Scientist: A glutamate on a loop of the target, a SUKH-4 immunity protein from Actinomycetes, meets an arginine, a threonine and a serine from our nanobody all at once.

The target sequence is: MSSHDQLLARLRTTPATADALAGFFEFDVTRDEPIEDVGVASGAALVPIAGDSTGGCYFLCGDGPCPPVVFMTSEGQGGLIADSLPEVLALIVGLPYWQDCLKFSAGGDLDQMRTAAARLEHDLLQDDSQVRQPRRQVYRELGLSATSPQELVARLHEAVVRTEPDFVLLDPDGNAYASLFNTFRVSDNPDWR

The starting nanobody is: QVQLQESGGGLVQAGGSLRLSCKASGITLSSLRTTWYRQAPGKERELVALITRSGATFTVDSVKGRFTISRDNVQNTVYLEMNNLKPEDTAVYYCNARPSIISEGYWGQGTQVTVSS

Here is the predicted structure of the unmutated complex.
Amino acid sequence: MSSHDQLLARLRTTPATADALAGFFEFDVTRDEPIEDVGVASGAALVPIAGDSTGGCYFLCGDGPCPPVVFMTSEGQGGLIADSLPEVLALIVGLPYWQDCLKFSAGGDLDQMRTAAARLEHDLLQDDSQVRQPRRQVYRELGLSATSPQELVARLHEAVVRTEPDFVLLDPDGNAYASLFNTFRVSDNPDWR
Amino acid sequence: QVQLQESGGGLVQAGGSLRLSCKASGITLSSLRTTWYRQAPGKERELVALITRSGATFTVDSVKGRFTISRDNVQNTVYLEMNNLKPEDTAVYYCNARPSIISEGYWGQGTQVTVSS
Repeated sequence: MSSHDQLLARLRTTPATADALAGFFEFDVTRDEPIEDVGVASGAALVPIAGDSTGGCYFLCGDGPCPPVVFMTSEGQGGLIADSLPEVLALIVGLPYWQDCLKFSAGGDLDQMRTAAARLEHDLLQDDSQVRQPRRQVYRELGLSATSPQELVARLHEAVVRTEPDFVLLDPDGNAYASLFNTFRVSDNPDWR
Repeated sequence: QVQLQESGGGLVQAGGSLRLSCKASGITLSSLRTTWYRQAPGKERELVALITRSGATFTVDSVKGRFTISRDNVQNTVYLEMNNLKPEDTAVYYCNARPSIISEGYWGQGTQVTVSS
């Protein structure tokens, strides 16, 4: 069950799972229209598959049996986040704050990302009804392997590092989107002092 | 020197309308992504609407159908048309323009919107 087509079909036939992904994990298969037409620098086809409430969009990249996943933010960042649909689903369910890990990455520093993840996971576990139950439910229903937040952070970092050159997103005029690694440090967040 | 100046805020009754302006000097907004954010007291700053370099627009669900972002390239100004205003829209509204995504970009000083019931 590693085919992306089988997973997407399962989401379409299990509305409770699709609703949990949209409501708790910002992966909404009904938001499959990016805010603008984009391509990747390699010229591979992009197929939008889901979006989030801030205008972000997930794409399958290329025609292979296991296409990697590219993400676009509405704020002009984009790149590679996972090597397959099962991997991106494991990422977003296991690390729901994954975008904040990239925000506080100091331009791609894995130790900054790990520190941010530890703070965010601690905050997340304070409210079991927010994510812990839905996380377990979605992992079970999709048959995903449980993976620690720290392992998921490392996978995310390795994927985003591989964005250049082939997975750089291009706007309709051919201008590059910026890296998914933002420049904030953990120390820049006043809530973590 | 780059400056962004927000204007058009004020006090309005629920159901009313306002038009916010973000006028730029020292940069050309048609070459940038321009975003409206808002911040209510004691809350984090949140995305409201944006317009891309190519002119594509996005608005968040809480304001979809009520708020419209647009850009006037001659006036070098981005607008936020706000209709059917609600008390929960009360906030300071900030304009942000990003030539690069590395950091903060440029921010205006903000304009207060207060919606009374």

Which glutamate is it?

Colleague: Glu36, numbering each chain sequentially rather than by an antibody scheme. Nearby on the target are Ile35, Thr54 and the stretch from Ser74 to Gln77. All the structures and outcomes here are computed, with no experiment behind them.

Scientist: Take Ser54→Lys/Arg98→Trp/Ile102→Gly in the nanobody. Ser54, in CDR2, hydrogen-bonds to the target's Glu36 and rests against Pro172. In CDR3, Arg98 grazes Glu75, while Ile102 contacts Thr183 and bonds to it through the backbone. Good or bad for predicted binding?

Colleague: Very bad, with no reliable pose. Lysine complements Glu36 in charge but may be too long for serine's place. The bulky tryptophan or flexible glycine could equally be responsible.

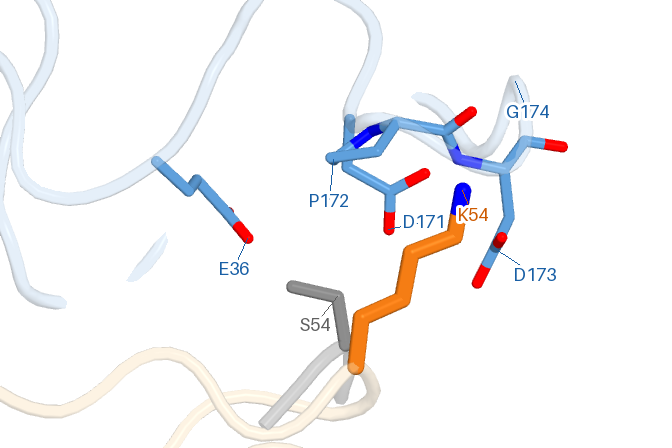
Ser54→Lys overlaid on the earlier pose near Glu36 and Pro172, with the old side chain gray, the new one orange and target residues blue. Here and below, any dashes link polar atoms that lie close in one sampled model; the text follows the consensus of the predictions, so the two can differ.

Scientist: Ser31, in CDR1, has no steady contact, and Ser103, in CDR3, only brushes the target's Asn182 and Thr183. Can Ser31→Gly/Ser103→Ala be regarded as beneficial?

Colleague: No, it is predicted to be inconsequential. Neither new residue holds a contact, so those hydroxyls seem to contribute little here. The starting design remains the running best.

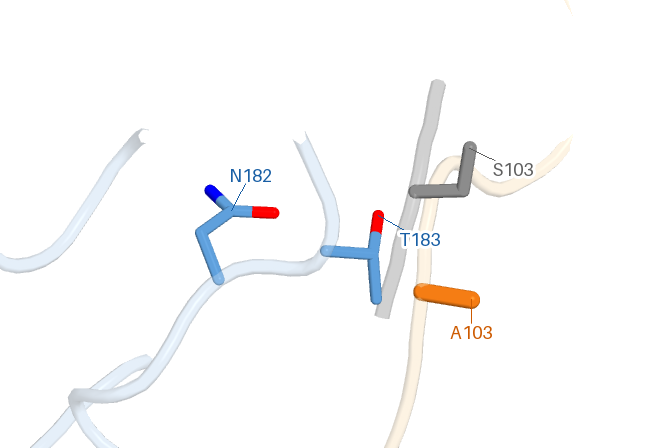
Ser103→Ala beside the target's Asn182 and Thr183.

Scientist: Does Ser54→Gln/Ile101→Ser/Ser103→Ala undermine what the running best does well? Besides the two serines we've met, it changes Ile101 in CDR3, which lies against the target's Gln77 and Ala178.

Colleague: Yes, severely: the prediction no longer settles on a pose. Ala103 was tolerated before, which points toward the other two. Glutamine may overshoot Glu36, but I can't separate that from losing the isoleucine.

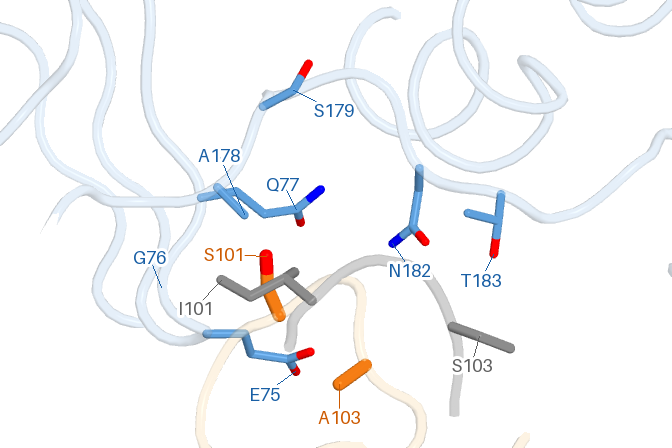
Ile101→Ser/Ser103→Ala with the target's Gln77, Ala178, Asn182 and Thr183.

Scientist: What would you anticipate from Ser54→Asp/Ala56→Ser? Ser54 has its bond to Glu36, and Ala56, also in CDR2, lightly touches the target's Ile35 and Glu36.

Colleague: A steep predicted decline, without a dependable pose. Aspartate would replace a hydrogen-bond donor with a negative charge beside Glu36, so repulsion is plausible. Ser56 also brings a polar group toward the nonpolar Ile35.

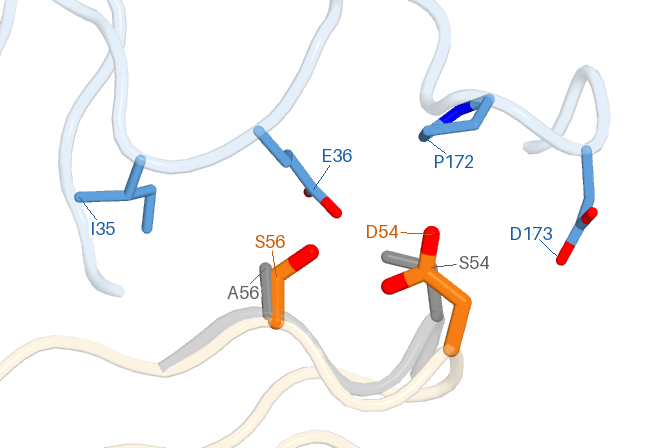
Ser54→Asp/Ala56→Ser overlaid on the earlier pose near the target's Ile35, Glu36 and Pro172.

Scientist: Arg33, in CDR1, forms a salt bridge with the target's Glu36, bonds to the Ser74 backbone and lies along Ser74, Glu75 and Gly76. Arg98 just reaches Glu75. Is Arg33→Ile/Arg98→Ser good or bad?

Colleague: Predicted to be very bad, and the nanobody can't be placed with confidence. Isoleucine's side chain makes no hydrogen bonds, and the pair strips two positive charges from an acidic surface. Either could matter.

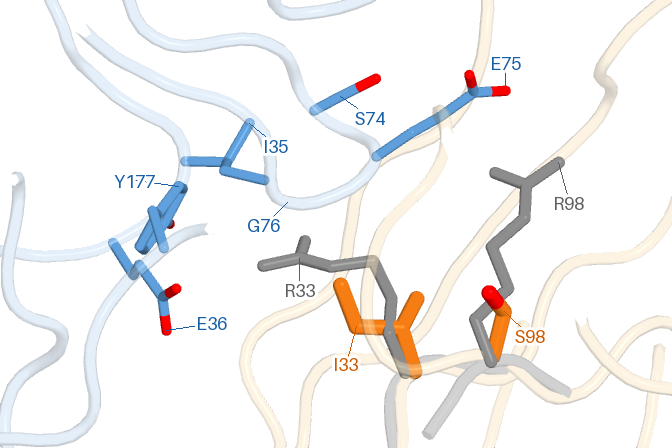
Arg33→Ile/Arg98→Ser overlaid on the earlier pose near the target's Glu36, Ser74 and Glu75.

Scientist: Phe58, in CDR2, covers the target's Ile35, Thr54 and Gly55. With Ser54 and its Glu36 bond changing too, can Ser54→Leu/Phe58→Ser be called beneficial?

Colleague: No, it is predicted to be highly detrimental, leaving no trustworthy pose. Leucine can't donate to Glu36, and serine would expose the patch beneath the ring. The two possible costs come together.

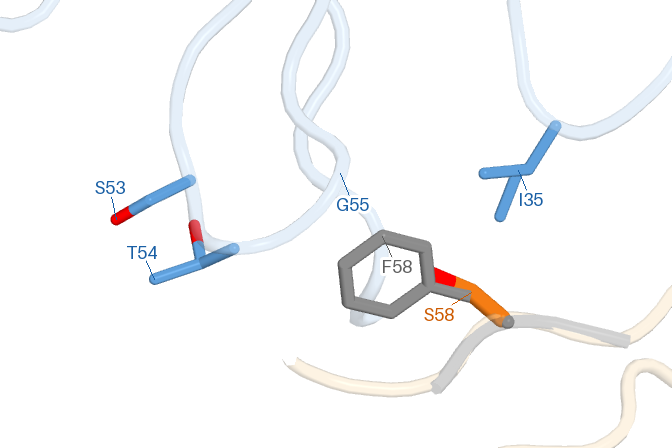
Phe58→Ser overlaid on the earlier pose near the target's Ile35, Thr54 and Gly55.

Scientist: Does Phe58→Ala/Glu104→Phe undermine the running best? Phe58 sits on that same patch, and Glu104, in CDR3, leans on the target's Phe184.

Colleague: Yes, it is expected to undermine it badly, and the pose becomes uncertain. Alanine is nonpolar but probably too small to replace the ring. Any gain from an aromatic near Phe184 goes unseen, and that substitution may itself do harm.

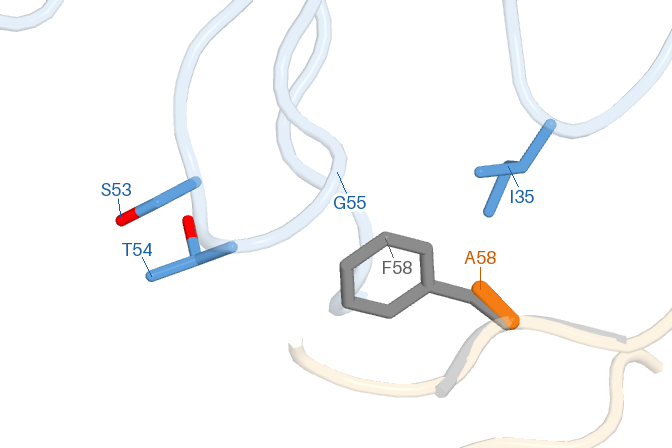
Phe58→Ala overlaid on the earlier pose near the target's Ile35, Thr54 and Gly55.

Scientist: Leu50, in CDR2, presses against the target's Ser74, and Ile101 against Gln77 and Ala178. What would you anticipate from Leu50→Thr/Ile101→Ser?

Colleague: A large predicted improvement, making this the running best. Thr50 still touches Ser74, while Ser101 has no steady contact. The binder's Leu47 now reaches Glu75, Thr52 reaches Ile35, and Arg53 forms a salt bridge with Asp173. Arg53 no longer leans on Asn175, nor Ser54 on Pro172, nor Glu104 on Phe184. Smaller side chains may let the nanobody settle differently, though neither substitution can take sole credit.

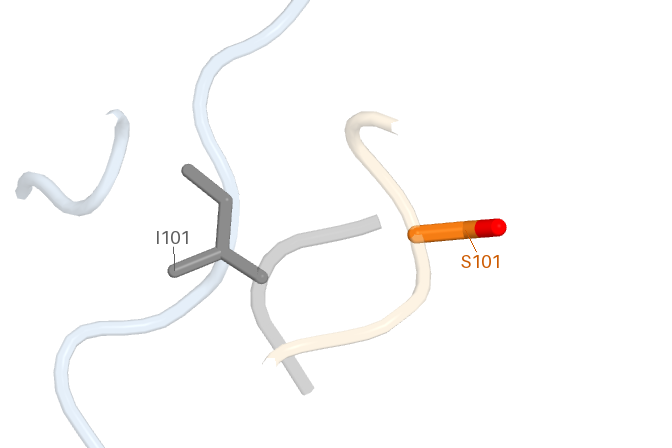
Ile101→Ser with the old binder overlaid on the new pose and no target residue close enough to draw.

Scientist: Now carrying Thr50 and Ser101, take Thr52→Ser/Ser54→Asp/Glu104→Asp. Thr52, in CDR2, touches Ile35 and, like Ser54, bonds to Glu36. Glu104 now bonds to the target's Thr183. Good or bad?

Colleague: Very bad in the prediction, with no convincing pose. Two of these are conservative, although Ser52 lacks a methyl that may serve Ile35. I suspect Asp54 beside Glu36 again, but it isn't isolated.

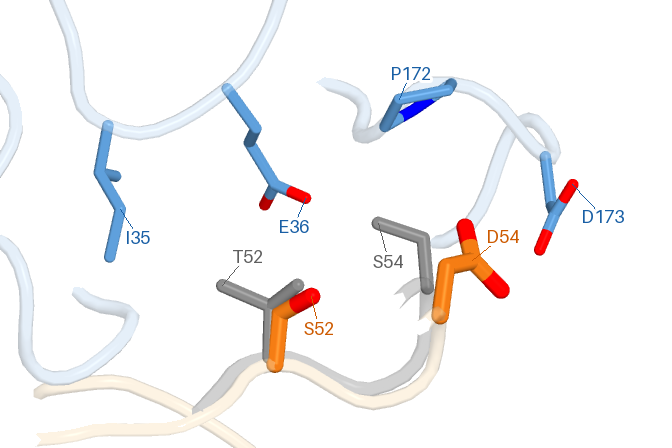
Thr52→Ser/Ser54→Asp overlaid on the earlier pose near the target's Ile35 and Glu36.

Scientist: Phe58 now touches Ser74 as well as its original patch, and Arg98 bonds to the target's Glu75 backbone. Can Phe58→Lys/Arg98→Gln be regarded as beneficial?

Colleague: No, it is expected to be strongly detrimental, and no clear binding arrangement emerges. Lysine offers a charged, flexible chain where a flat ring lay, and the shorter glutamine may miss Glu75.

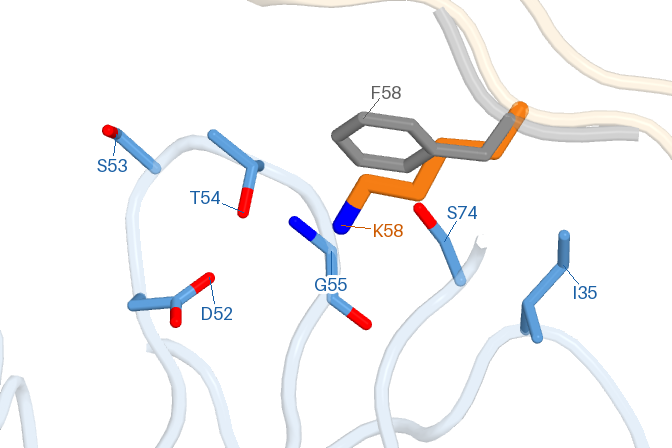
Phe58→Lys overlaid on the earlier pose near the target's Ile35, Thr54, Gly55 and Ser74.

Scientist: Arg33 keeps its earlier contacts and also bonds to the target's Tyr177, while Glu104 bonds to Thr183. Does Arg33→Asn/Glu104→Met undermine the running best?

Colleague: Yes, the predicted loss is large and the pose unreliable. Asparagine can hydrogen-bond but is probably too short to link Glu36 and Tyr177. Methionine is a poor partner for Thr183.

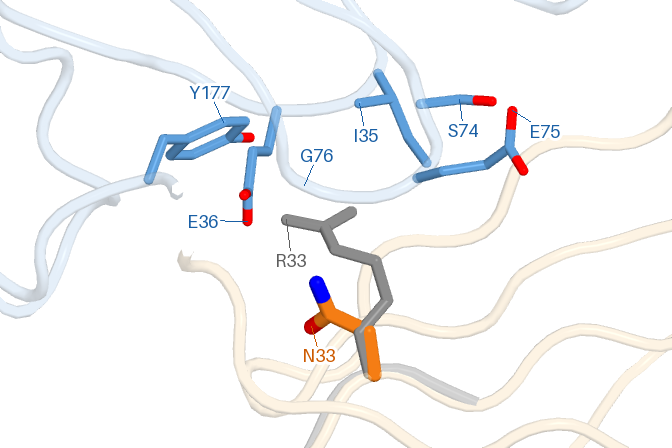
Arg33→Asn overlaid on the earlier pose near the target's Glu36, Ser74 and Tyr177.

Scientist: What would you anticipate from Arg33→Leu/Ser54→Leu/Phe58→Pro? The first two hold Glu36, and the third lies over Ile35 and its neighbors.

Colleague: A sharp predicted decline, with no settled pose. The leucines remove two polar partners of Glu36, and proline both removes the aromatic ring and may distort the binder's strand. Any of them might suffice.

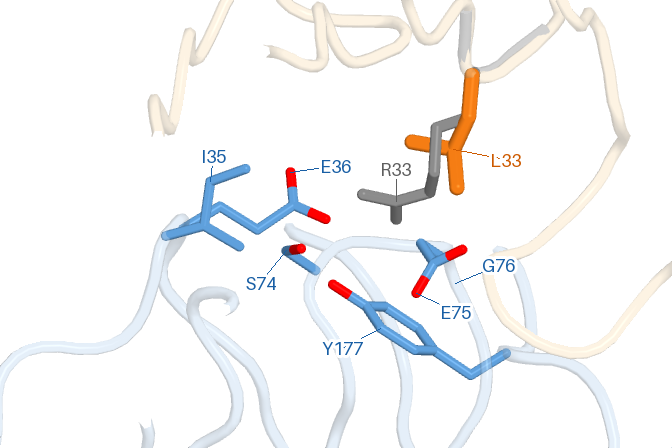
Arg33→Leu overlaid on the earlier pose near the target's Glu36, Ser74 and Tyr177.

Scientist: In CDR2, Ala56 now rests on the target's Ile35 and Thr57 skims it. Ile102 has no steady contact in this design. Is Ala56→Ser/Thr57→Val/Ile102→Phe good or bad?

Colleague: Very bad for predicted binding, again without a credible pose. The contacts don't explain so large a loss. Serine may suit Ile35 poorly, or phenylalanine may disturb CDR3.

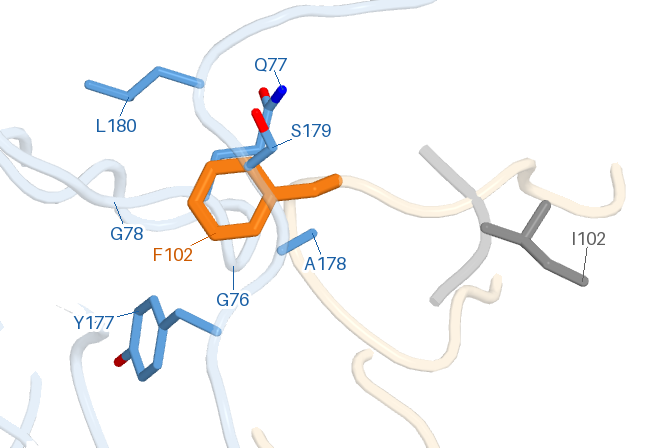
Ile102→Phe overlaid on the earlier pose near the target's Gln77, Tyr177 and Ala178.

Scientist: Thr50 touches the target's Ser74, Ala56 touches Ile35, and Ser101 has no regular partner. Can Thr50→Leu/Ala56→Ser/Ser101→Leu be considered beneficial?

Colleague: No, it is predicted to be very detrimental, although a pose survives. Leu50 meets Ser74 and Leu101 gains Ala178, but Ser56 only grazes Ile35 and Glu36. Arg33 loses Gly76, Leu47 loses Glu75, and Thr52 loses Ile35. Those last two contacts arrived when positions 50 and 101 shrank, so restored bulk may hinder the fit. Ser56 could share the blame.

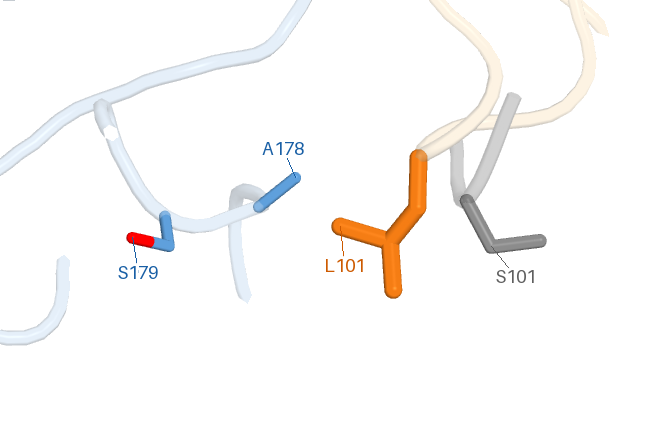
Ser101→Leu near the target's Ala178 and Ser179, with the old binder overlaid on the new pose.

Scientist: Does Arg33→Tyr/Thr50→Ser/Glu104→Asp undermine the running best? Arg33 has its Glu36 salt bridge and bonds to Ser74 and Tyr177, Thr50 touches Ser74, and Glu104 bonds to Thr183.

Colleague: No, it is predicted to build on it, and becomes the running best. Tyr33 hydrogen-bonds to Glu36 and Tyr177 and lies across Glu75 and Gly76, suggesting that reach and a donor can stand in for charge. Ser50 bonds to both the side chain and backbone of Ser74. Asp104 bonds to Asn182 and Thr183, including the latter's backbone.

Elsewhere, the binder's Arg53 gives up Asp173 but gains Asn175 and the Ala176 backbone, and Ser103's backbone bonds to Asn182. Its framework Glu44 also no longer sits close to the like-charged Asp191. The benefit belongs to the three substitutions jointly.

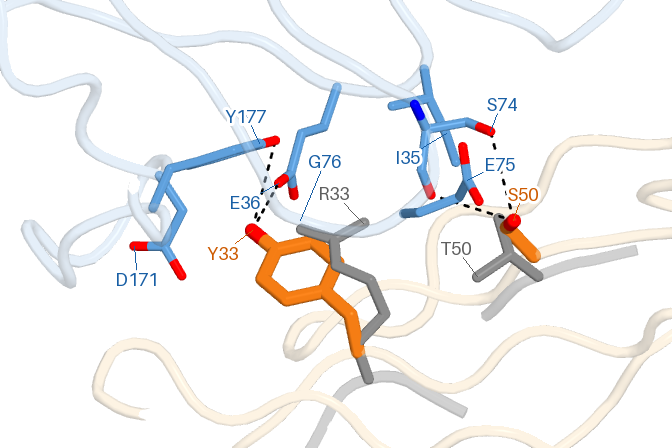
Arg33→Tyr/Thr50→Ser among the target's Glu36, Ser74, Glu75, Gly76 and Tyr177.

Scientist: Which design is best overall?

Colleague: That one, carrying Tyr33, Ser50, Ser101 and Asp104. Its modelled interface is confident, and it is predicted to bind far better than the start.

Its sequence is: QVQLQESGGGLVQAGGSLRLSCKASGITLSSLYTTWYRQAPGKERELVASITRSGATFTVDSVKGRFTISRDNVQNTVYLEMNNLKPEDTAVYYCNARPSSISDGYWGQGTQVTVSS

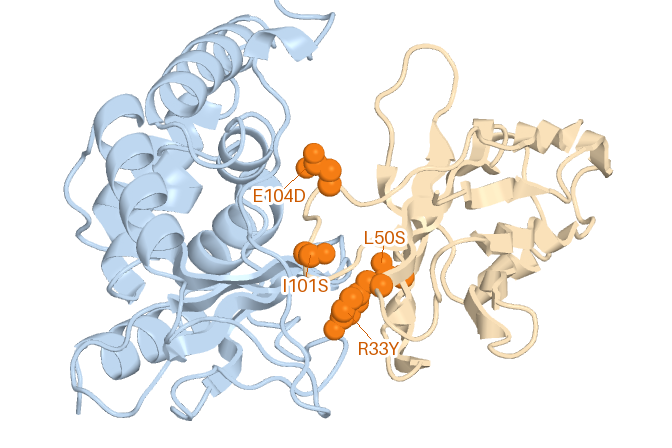
The whole final complex, with the target pale blue, the binder pale orange and side chains that differ from the start as orange spheres.

Scientist: So what does this target want from a binder?

Colleague: The predictions favor hydrogen-bond donors around its Glu36: a long one at binder position 33, with tyrosine in the best design, and threonine at 52. They favor a small hydroxyl at 50 for Ser74, a small residue at 101, and aspartate at 104 for Asn182 and Thr183. Phe58 and Ala56 supply nonpolar cover for Ile35. Tyr37 and Arg98 hold Glu75, while Arg53 and Asp61 form salt bridges with the target's Asp171 and Arg31.

They disfavor short or aliphatic residues at 33, losing the ring at 58, serine at 56, and leucines at 50 and 101. Every design replacing Ser54 or Arg98 also fares far worse, though Ser54 isn't among the final contacts. Since substitutions always come in groups, each of these preferences remains an inference.